Fitting a nanobody to nucleoside 2-deoxyribosyltransferase

The surface we are looking at is the side of a helix, where alanines and leucines lie among charged residues, together with the loops beside it. It belongs to nucleoside 2-deoxyribosyltransferase from Candidatus Saccharibacteria, and a nanobody covers it. Every structure and binding effect here is a model's prediction, not an experimental finding.

Here is the target: MKILVSASMRHADKFAALQELLEAAGYQATMPQTEERLTKRQYIDEHMSRLQDSNALLLANFDDERGDGYIGASCFFEAGWAFALGKPVYALRPIDAKSPFAEDLMAIDCTVINGDMSKIKGGIDE

And here is the starting binder: EVQLQASGGGFVQPGGSLRLSCAASGYTLSRFAIGWFRQAPGKEREFVSAIIGNREPDTYYADSVKGRFTISRDNSKNTVYLQMNSLRAEDTATYYCAPQVLFTGLDKVEYYPYWGQGTQVTVSS

Co-folded model of the target and the binder:
């Protein structure tokens, strides 16, 4: 099962641990990558290609100075695209109820895992 | 697989010392936040200490163990240690270590979903 991880690059220091835990749980993890000299459109196109090649999206919404479980517009954009492709969406941390994105993410059945990778397996048709 | 194994427990007199070890195979502990918890019979699992390598301060202690316990990491052995000095009867418990990838709430047991076997520490005269 292939999992695309969507996260702010400000949390890049946490990606190795997250990847190792996902892989130890039996998933193939694709982490956010910085591509040299990509335009914003090229970056979006590359992310869309990775999502199409994946089975699920994990929003790695680490707590930070912007708030607990912060979801930015780019991560929300990707969640909408995953939903349109019929792919399940997961979140690492609970989504702040005051977020402008909370109602929509709840409506598409975004599942909060709080670091428990076994919840990803439990959230797919079985 | 994802669980960590705690070892090094035993019987010790009050005032004595023990060093516990926390190990995993198959992944690199220095990348994670690692927490030590303990559970006495009839009690809930409680926070003891944590180490996190990606920020300062990188070590955390429950008030009940500050100054007596020291958490440390040996990356060459892929092992986290808990040095317990000046042990008291109330330190008697099963001790567990667990990994966390949230990097927050290091004292919150619910943020550690993976639990291996613990090691028994018994402090008595």
């Amino acid at each position: 099962m292939k999992i695309l991880v969507s996260a702010s690059m400000r949390h890049a220091d946490k990606f190795a641990a997250l990847q190792e835990l996902l892989e130890a749980a039996g998933y193939q993890a694709t982490m956010p990558q910085t591509e040299e000299r990509l335009t914003k459109r090229q970056y979006i196109d590359e992310h869309m290609s990775r999502l199409q090649d994946s089975n699920a999206l994990l929003l790695a919404n680490f707590d930070d100075e912007r708030g607990d479980g912060y979801i930015g517009a780019s991560c929300f954009f990707e969640a909408g695209w995953a939903f349109a492709l019929g792919k399940p969406v997961y979140a690492l941390r609970p989504i702040d109820a005051k977020s402008p994105f909370a109602e929509d993410l709840m409506a598409i059945d975004c599942t909060v895992i709080n670091g428990d990778m076994s919840k990803i397996k439990g959230g797919i048709d079985e | 697989e994802v669980q960590l194994q705690a070892s090094g427990g035993g019987f010790v007199q009050p005032g004595g010392s023990l060093r516990l070890s926390c190990a995993a195979s198959g992944y690199t502990l220095s990348r994670f936040a690692i927490g030590w918890f303990r559970q006495a019979p009839g009690k809930e699992r409680e926070f003891v200490s944590a180490i996190i390598g990606n920020r300062e301060p990188d070590t955390y202690y429950a008030d009940s163990v500050k100054g007596r316990f020291t958490i440390s990491r040996d990356n060459s052995k892929n092992t986290v240690y808990l040095q317990m000095n000046s042990l008291r009867a109330e330190d008697t418990a099963t001790y567990y270590c667990a990994p966390q990838v949230l990097f927050t709430g290091l004292d919150k047991v619910e943020y550690y979903p993976y639990w291996g076997q613990g090691t028994q520490v018994t402090v008595s005269s």

Numbering runs sequentially along each chain, without an antibody scheme. Each candidate edits the best binder so far, our working design.

We begin in CDR3 with V101->F, F103->Y, T104->A and Y114->K. V101 rests on target A17, L18 and L21, F103 on K14 and A17, and T104 grazes D63 and R93. Y114 touches target L21 and hydrogen-bonds to the M117 backbone. This candidate is predicted to associate far less readily. No reliable pose emerges to explain why.

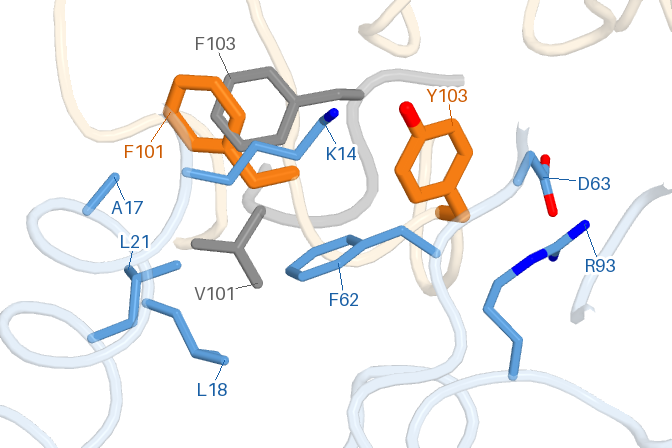
V101->F and F103->Y, old side chains gray and new orange, with target residues including K14, A17 and L21 in blue. Throughout, dashed lines are the polar contacts of just the one model drawn; a bond that most other predictions lack is treated as absent in the text.

Next, L102->Y replaces a CDR3 leucine lying against target L92, R93 and N114. It produces much looser predicted binding. The tyrosine reaches target F62 and hydrogen-bonds to the G115 backbone, but its rigid ring may fit these loops poorly.

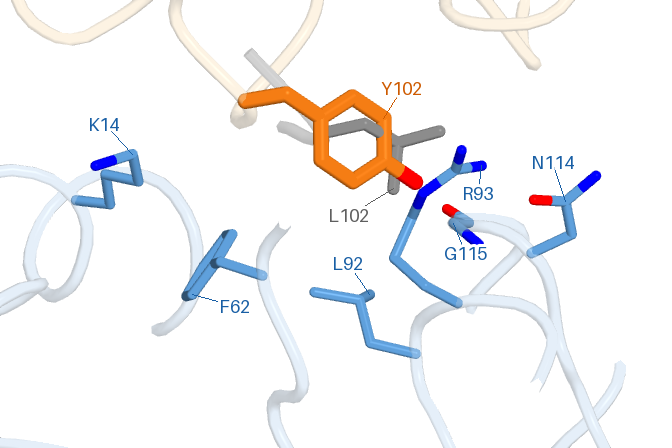
L102->Y among target F62, L92, R93 and G115.

Now take V101->K, L102->I, Y111->F and Y114->F. V101 and Y114 share target L21, while L102 and Y111 share R93, with Y111 hydrogen-bonding to it. The computed outcome is a large loss of binding. The pose is uncertain, though placing a charge against leucines could be costly.

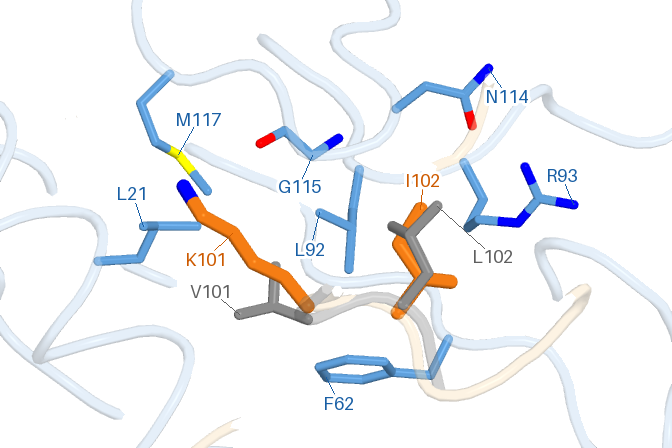
V101->K and L102->I, laid onto the working design's pose, near target L21, L92 and R93.

R31->F and L102->S change a CDR1 arginine that covers target A16 and A17 and salt-bridges to E20, plus the leucine on the target's loops. The model's verdict is strongly detrimental. It finds no dependable placement, so lost hydrophobic packing is only a guess at the cause.

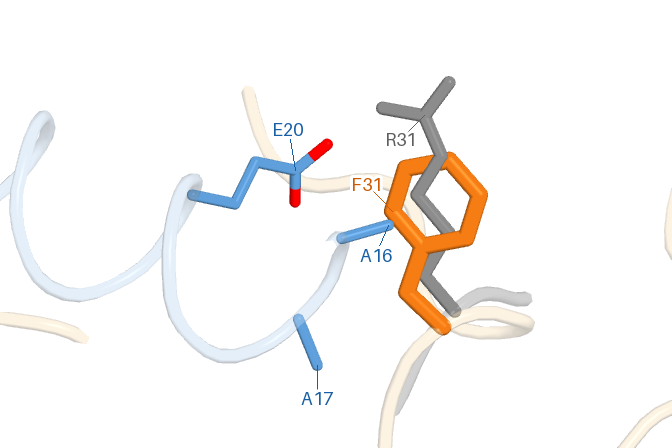
R31->F beside target A16, A17 and E20.

R31->K and V101->A shorten that same arginine and the valine on target A17, L18 and L21. This candidate is predicted to associate more readily and becomes the working design. The lysine keeps target A16 and A17 but loses the salt bridge, and the alanine lets go of L18. Smaller residues may seat more comfortably against the helix, though we cannot credit either edit alone.

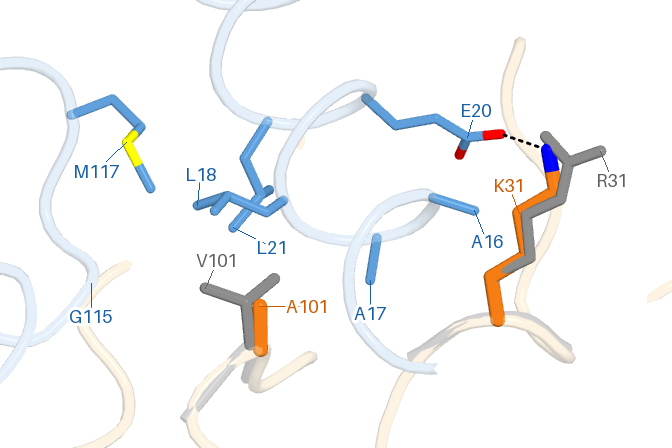
R31->K and V101->A with target A16, A17, L18, E20 and L21.

F103->Y adds a hydroxyl to the ring on target K14 and A17. Against the working design, it gives far looser modelled binding. The ring keeps target K14 but trades A17 for F62, suggesting that the polar tip displaces it from a useful nonpolar contact.

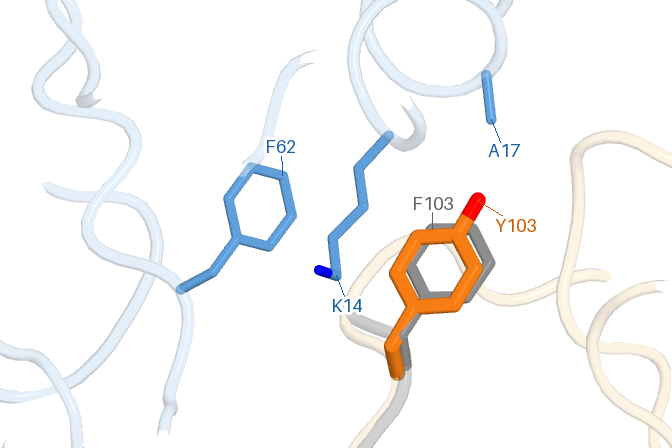
F103->Y near target K14, A17 and F62.

Consider K31->R, F32->Y, A33->G and T104->D. K31 touches target A16 and A17, F32 covers A17, E20 and L21, and T104 meets D63, while binder A33 has no steady partner. The expected outcome is a heavy loss of binding. Without a trustworthy pose, repulsion between the new aspartate and target D63 is just one possibility.

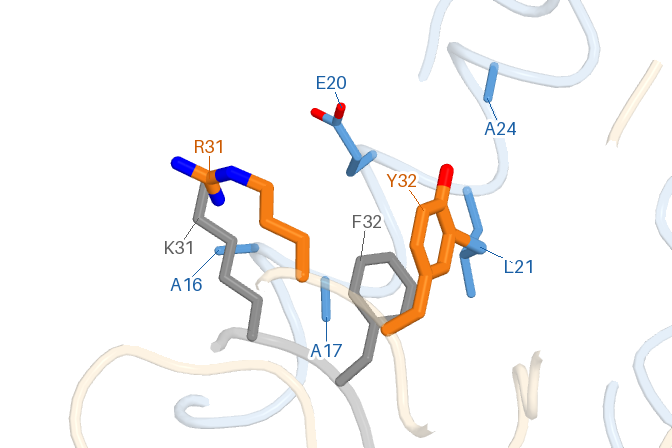
K31->R and F32->Y by target A16, A17, E20 and L21.

F32->L alone replaces the CDR1 ring over target A17, E20 and L21. The prediction is beneficial, and we carry it forward. Leucine keeps target A17 and L21 but leaves E20. Binder Y27 gains contact with target L21 as binder V2 and Y114 lose it, so the benefit may come from neighbours repacking.

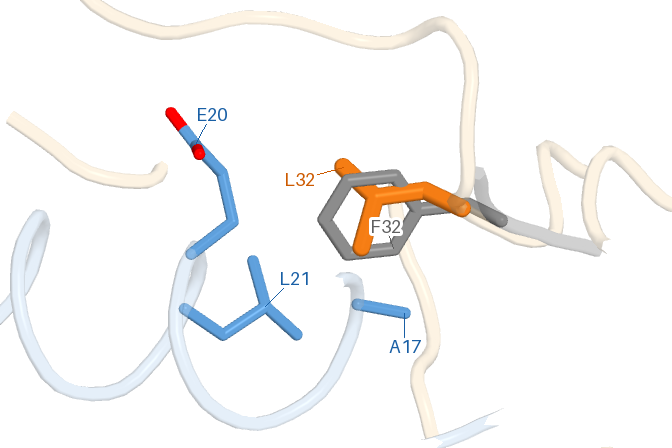
F32->L against target A17, E20 and L21.

Then come Y27->L, K31->H, L32->F and Y111->H. Y27 lies on target L21 and A24, K31 on A16 and A17, and L32 on A17 and L21, while Y111 only brushes target R93 and N114. This candidate associates more readily in the model and becomes the working design. H31 hydrogen-bonds to target E20, the restored F32 reaches it again, and Y114 gains a bond to the target's G115 backbone. Binder L27 and H111 make only glancing contact. Better pairing around the glutamate may help, but the edits are not separated.

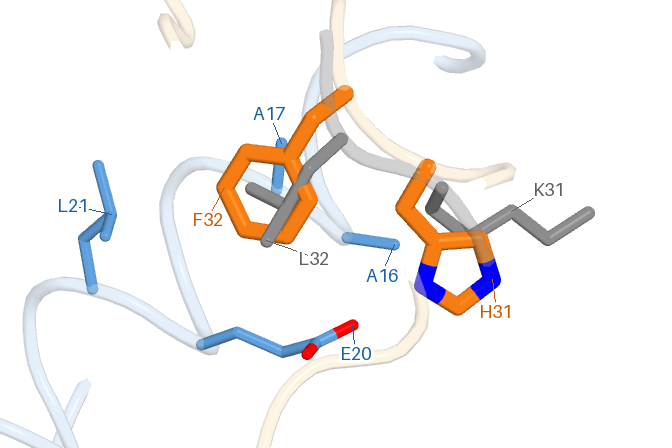
K31->H and L32->F with target A16, A17, E20 and L21.

L27->I, T28->R, R55->K and F103->W span all three CDRs. L27 grazes target E20, T28 bonds to it through its own backbone, R55 has no steady contact, and F103 sits on target K14 and A17. Together they produce looser predicted binding. The backbone bond survives, but tryptophan, like tyrosine earlier, exchanges target A17 for F62, which may contribute.

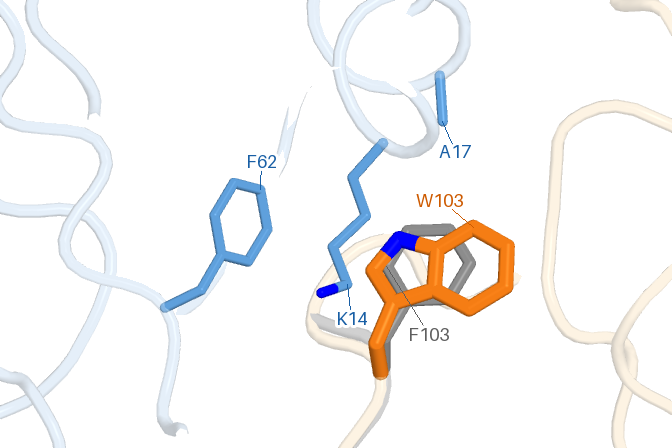
F103->W near target K14, A17 and F62.

L102->Y returns, with the leucine now touching target L92, R93, N114 and G115. The predicted outcome is a large loss. Tyrosine hydrogen-bonds to the target backbone at N114 and G115, while binder A101 leaves target A17. Added hydrogen bonds apparently cannot make up for a poorer shape.

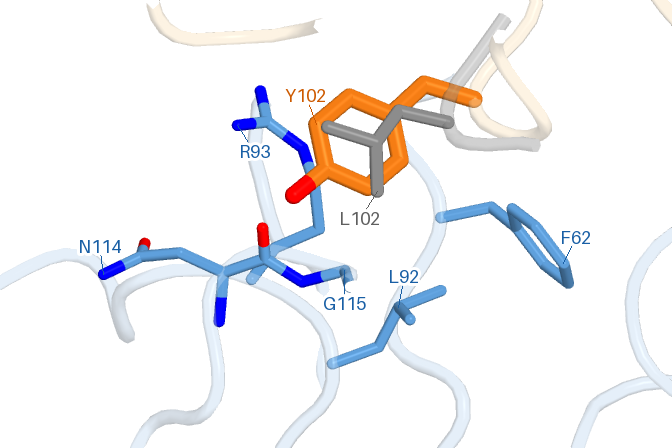
L102->Y among target L92, R93, N114 and G115.

A101->W and T104->K enlarge residues resting on target A17 and R93, respectively. The computed verdict is severely detrimental. No clear pose results, but tryptophan could crowd the helix, and lysine could repel the arginine.

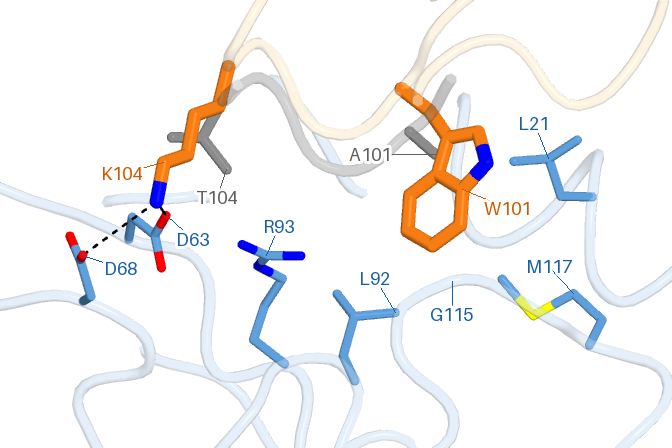
A101->W and T104->K near target L21, D63 and R93.

With G26->R, L27->K, F32->V and A101->V, we change two residues skimming target E20, the ring over A17, E20 and L21, and the alanine on A17. The candidate is expected to associate far less readily. The pose shifts, V32 retains only target A17, and the bonds from binder T28 and N54 to target E20 and D13 disappear. Removing bulk at 32 while adding it at 101 may tilt the binder.

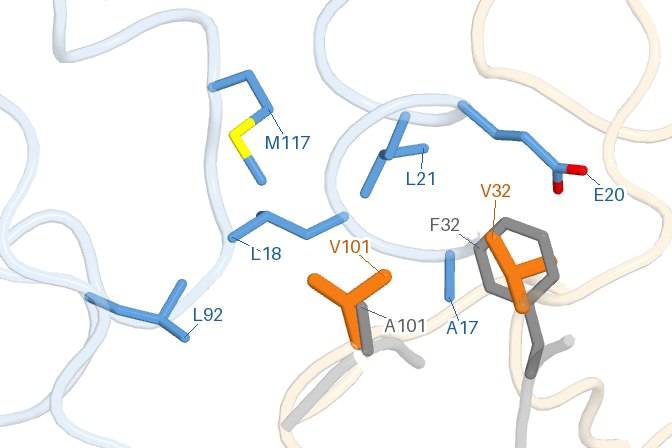
F32->V and A101->V against target A17, L18, E20 and L21.

G26->I and Y114->F alter the glycine near target E20 and the tyrosine that touches target L21 and bonds to the G115 and M117 backbone. They produce roughly equivalent predicted binding, so the working design stays. Phenylalanine loses those bonds but keeps target L21, which binder L27 now touches too. Either the bonds matter little or new packing offsets them.

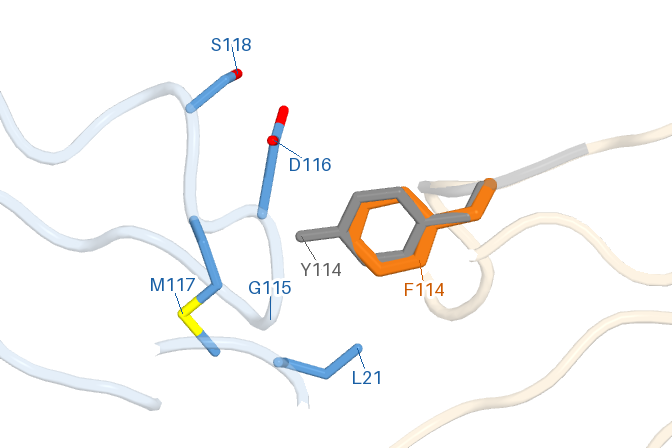
Y114->F beside target L21, G115 and M117.

L27->Y and A101->V restore starting residues where leucine grazes target E20 and alanine touches A17. The modelled outcome is a large loss of binding. Tyrosine reaches target A24 and valine regains L18 and L21, but binder F32 loses target L21, and the bonds to target D13 and G115 go. Valine may wedge its neighbours away, although tyrosine could share the blame.

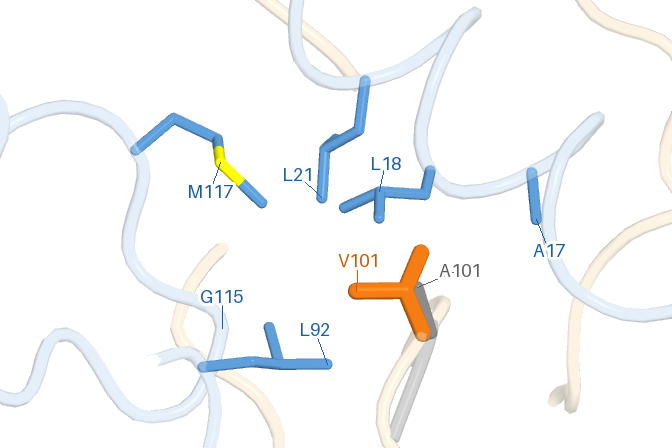
A101->V against target A17, L18 and L21.

T28->V, F32->N, L102->G and F103->T replace the threonine bonded to target E20, both rings on the helix, and the leucine on the loops. The predicted verdict is strongly detrimental. The model cannot place this binder reliably, plausibly because so much nonpolar surface is gone.

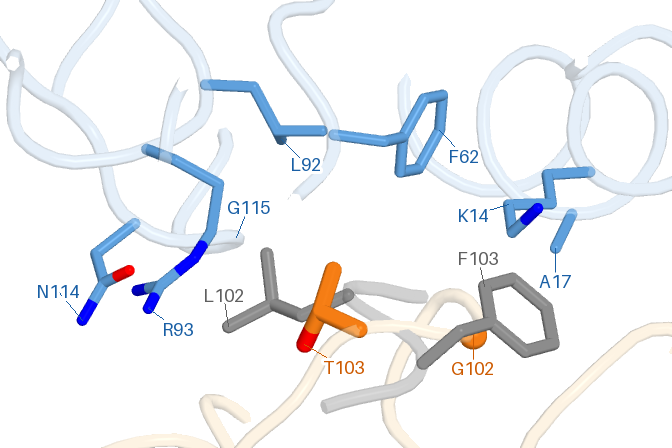
L102->G and F103->T, laid onto the working design's pose, near target K14, A17, L92 and R93.

L27->F puts a ring where leucine skims target E20. The candidate is predicted to associate about as readily, and the edit is not kept. Phenylalanine settles against target E20 and A24, while binder N54 loses its bond to target D13, perhaps an even trade.

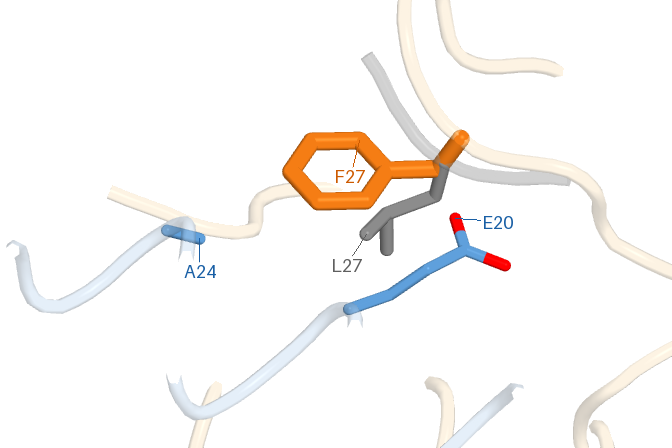
L27->F beside target E20 and A24.

The best design overall is therefore the ninth candidate, carrying Y27->L, R31->H, V101->A and Y111->H. It is predicted to bind far better than the start, with a confidently modelled interface.

Here is its sequence: EVQLQASGGGFVQPGGSLRLSCAASGLTLSHFAIGWFRQAPGKEREFVSAIIGNREPDTYYADSVKGRFTISRDNSKNTVYLQMNSLRAEDTATYYCAPQALFTGLDKVEHYPYWGQGTQVTVSS

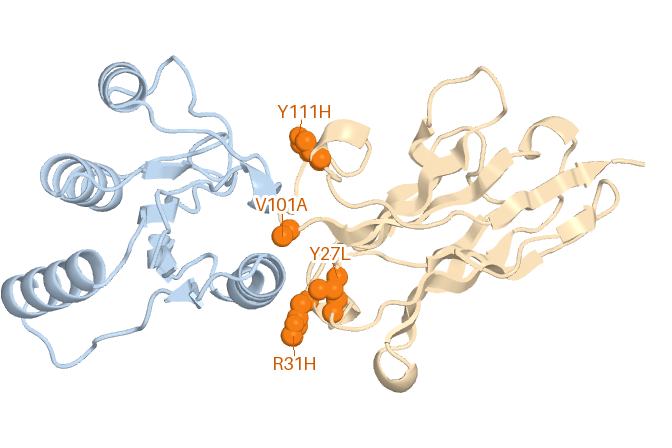
The whole final complex, target pale blue and binder pale orange, with side chains that differ from the start as orange spheres.

So what does this target want? Along its helix, the predictions favor close nonpolar packing: a small alanine at binder position 101, phenylalanine or leucine at 32, and phenylalanine at 103. Against the loops around target L92 and R93, they favor leucine at 102. Hydrogen bonds frame this core, from binder H31 and the T28 backbone to target E20, from N54 to target D13, and from Y114 to the target backbone, although that hydroxyl may be dispensable. Binder position 27 accepts leucine or phenylalanine, and 31 needs no salt bridge. The predictions disfavor tyrosine at 102 or 103 and, less certainly because those edits come in groups, bulk or charge at 101 and small or polar replacements at 32, 102 and 103.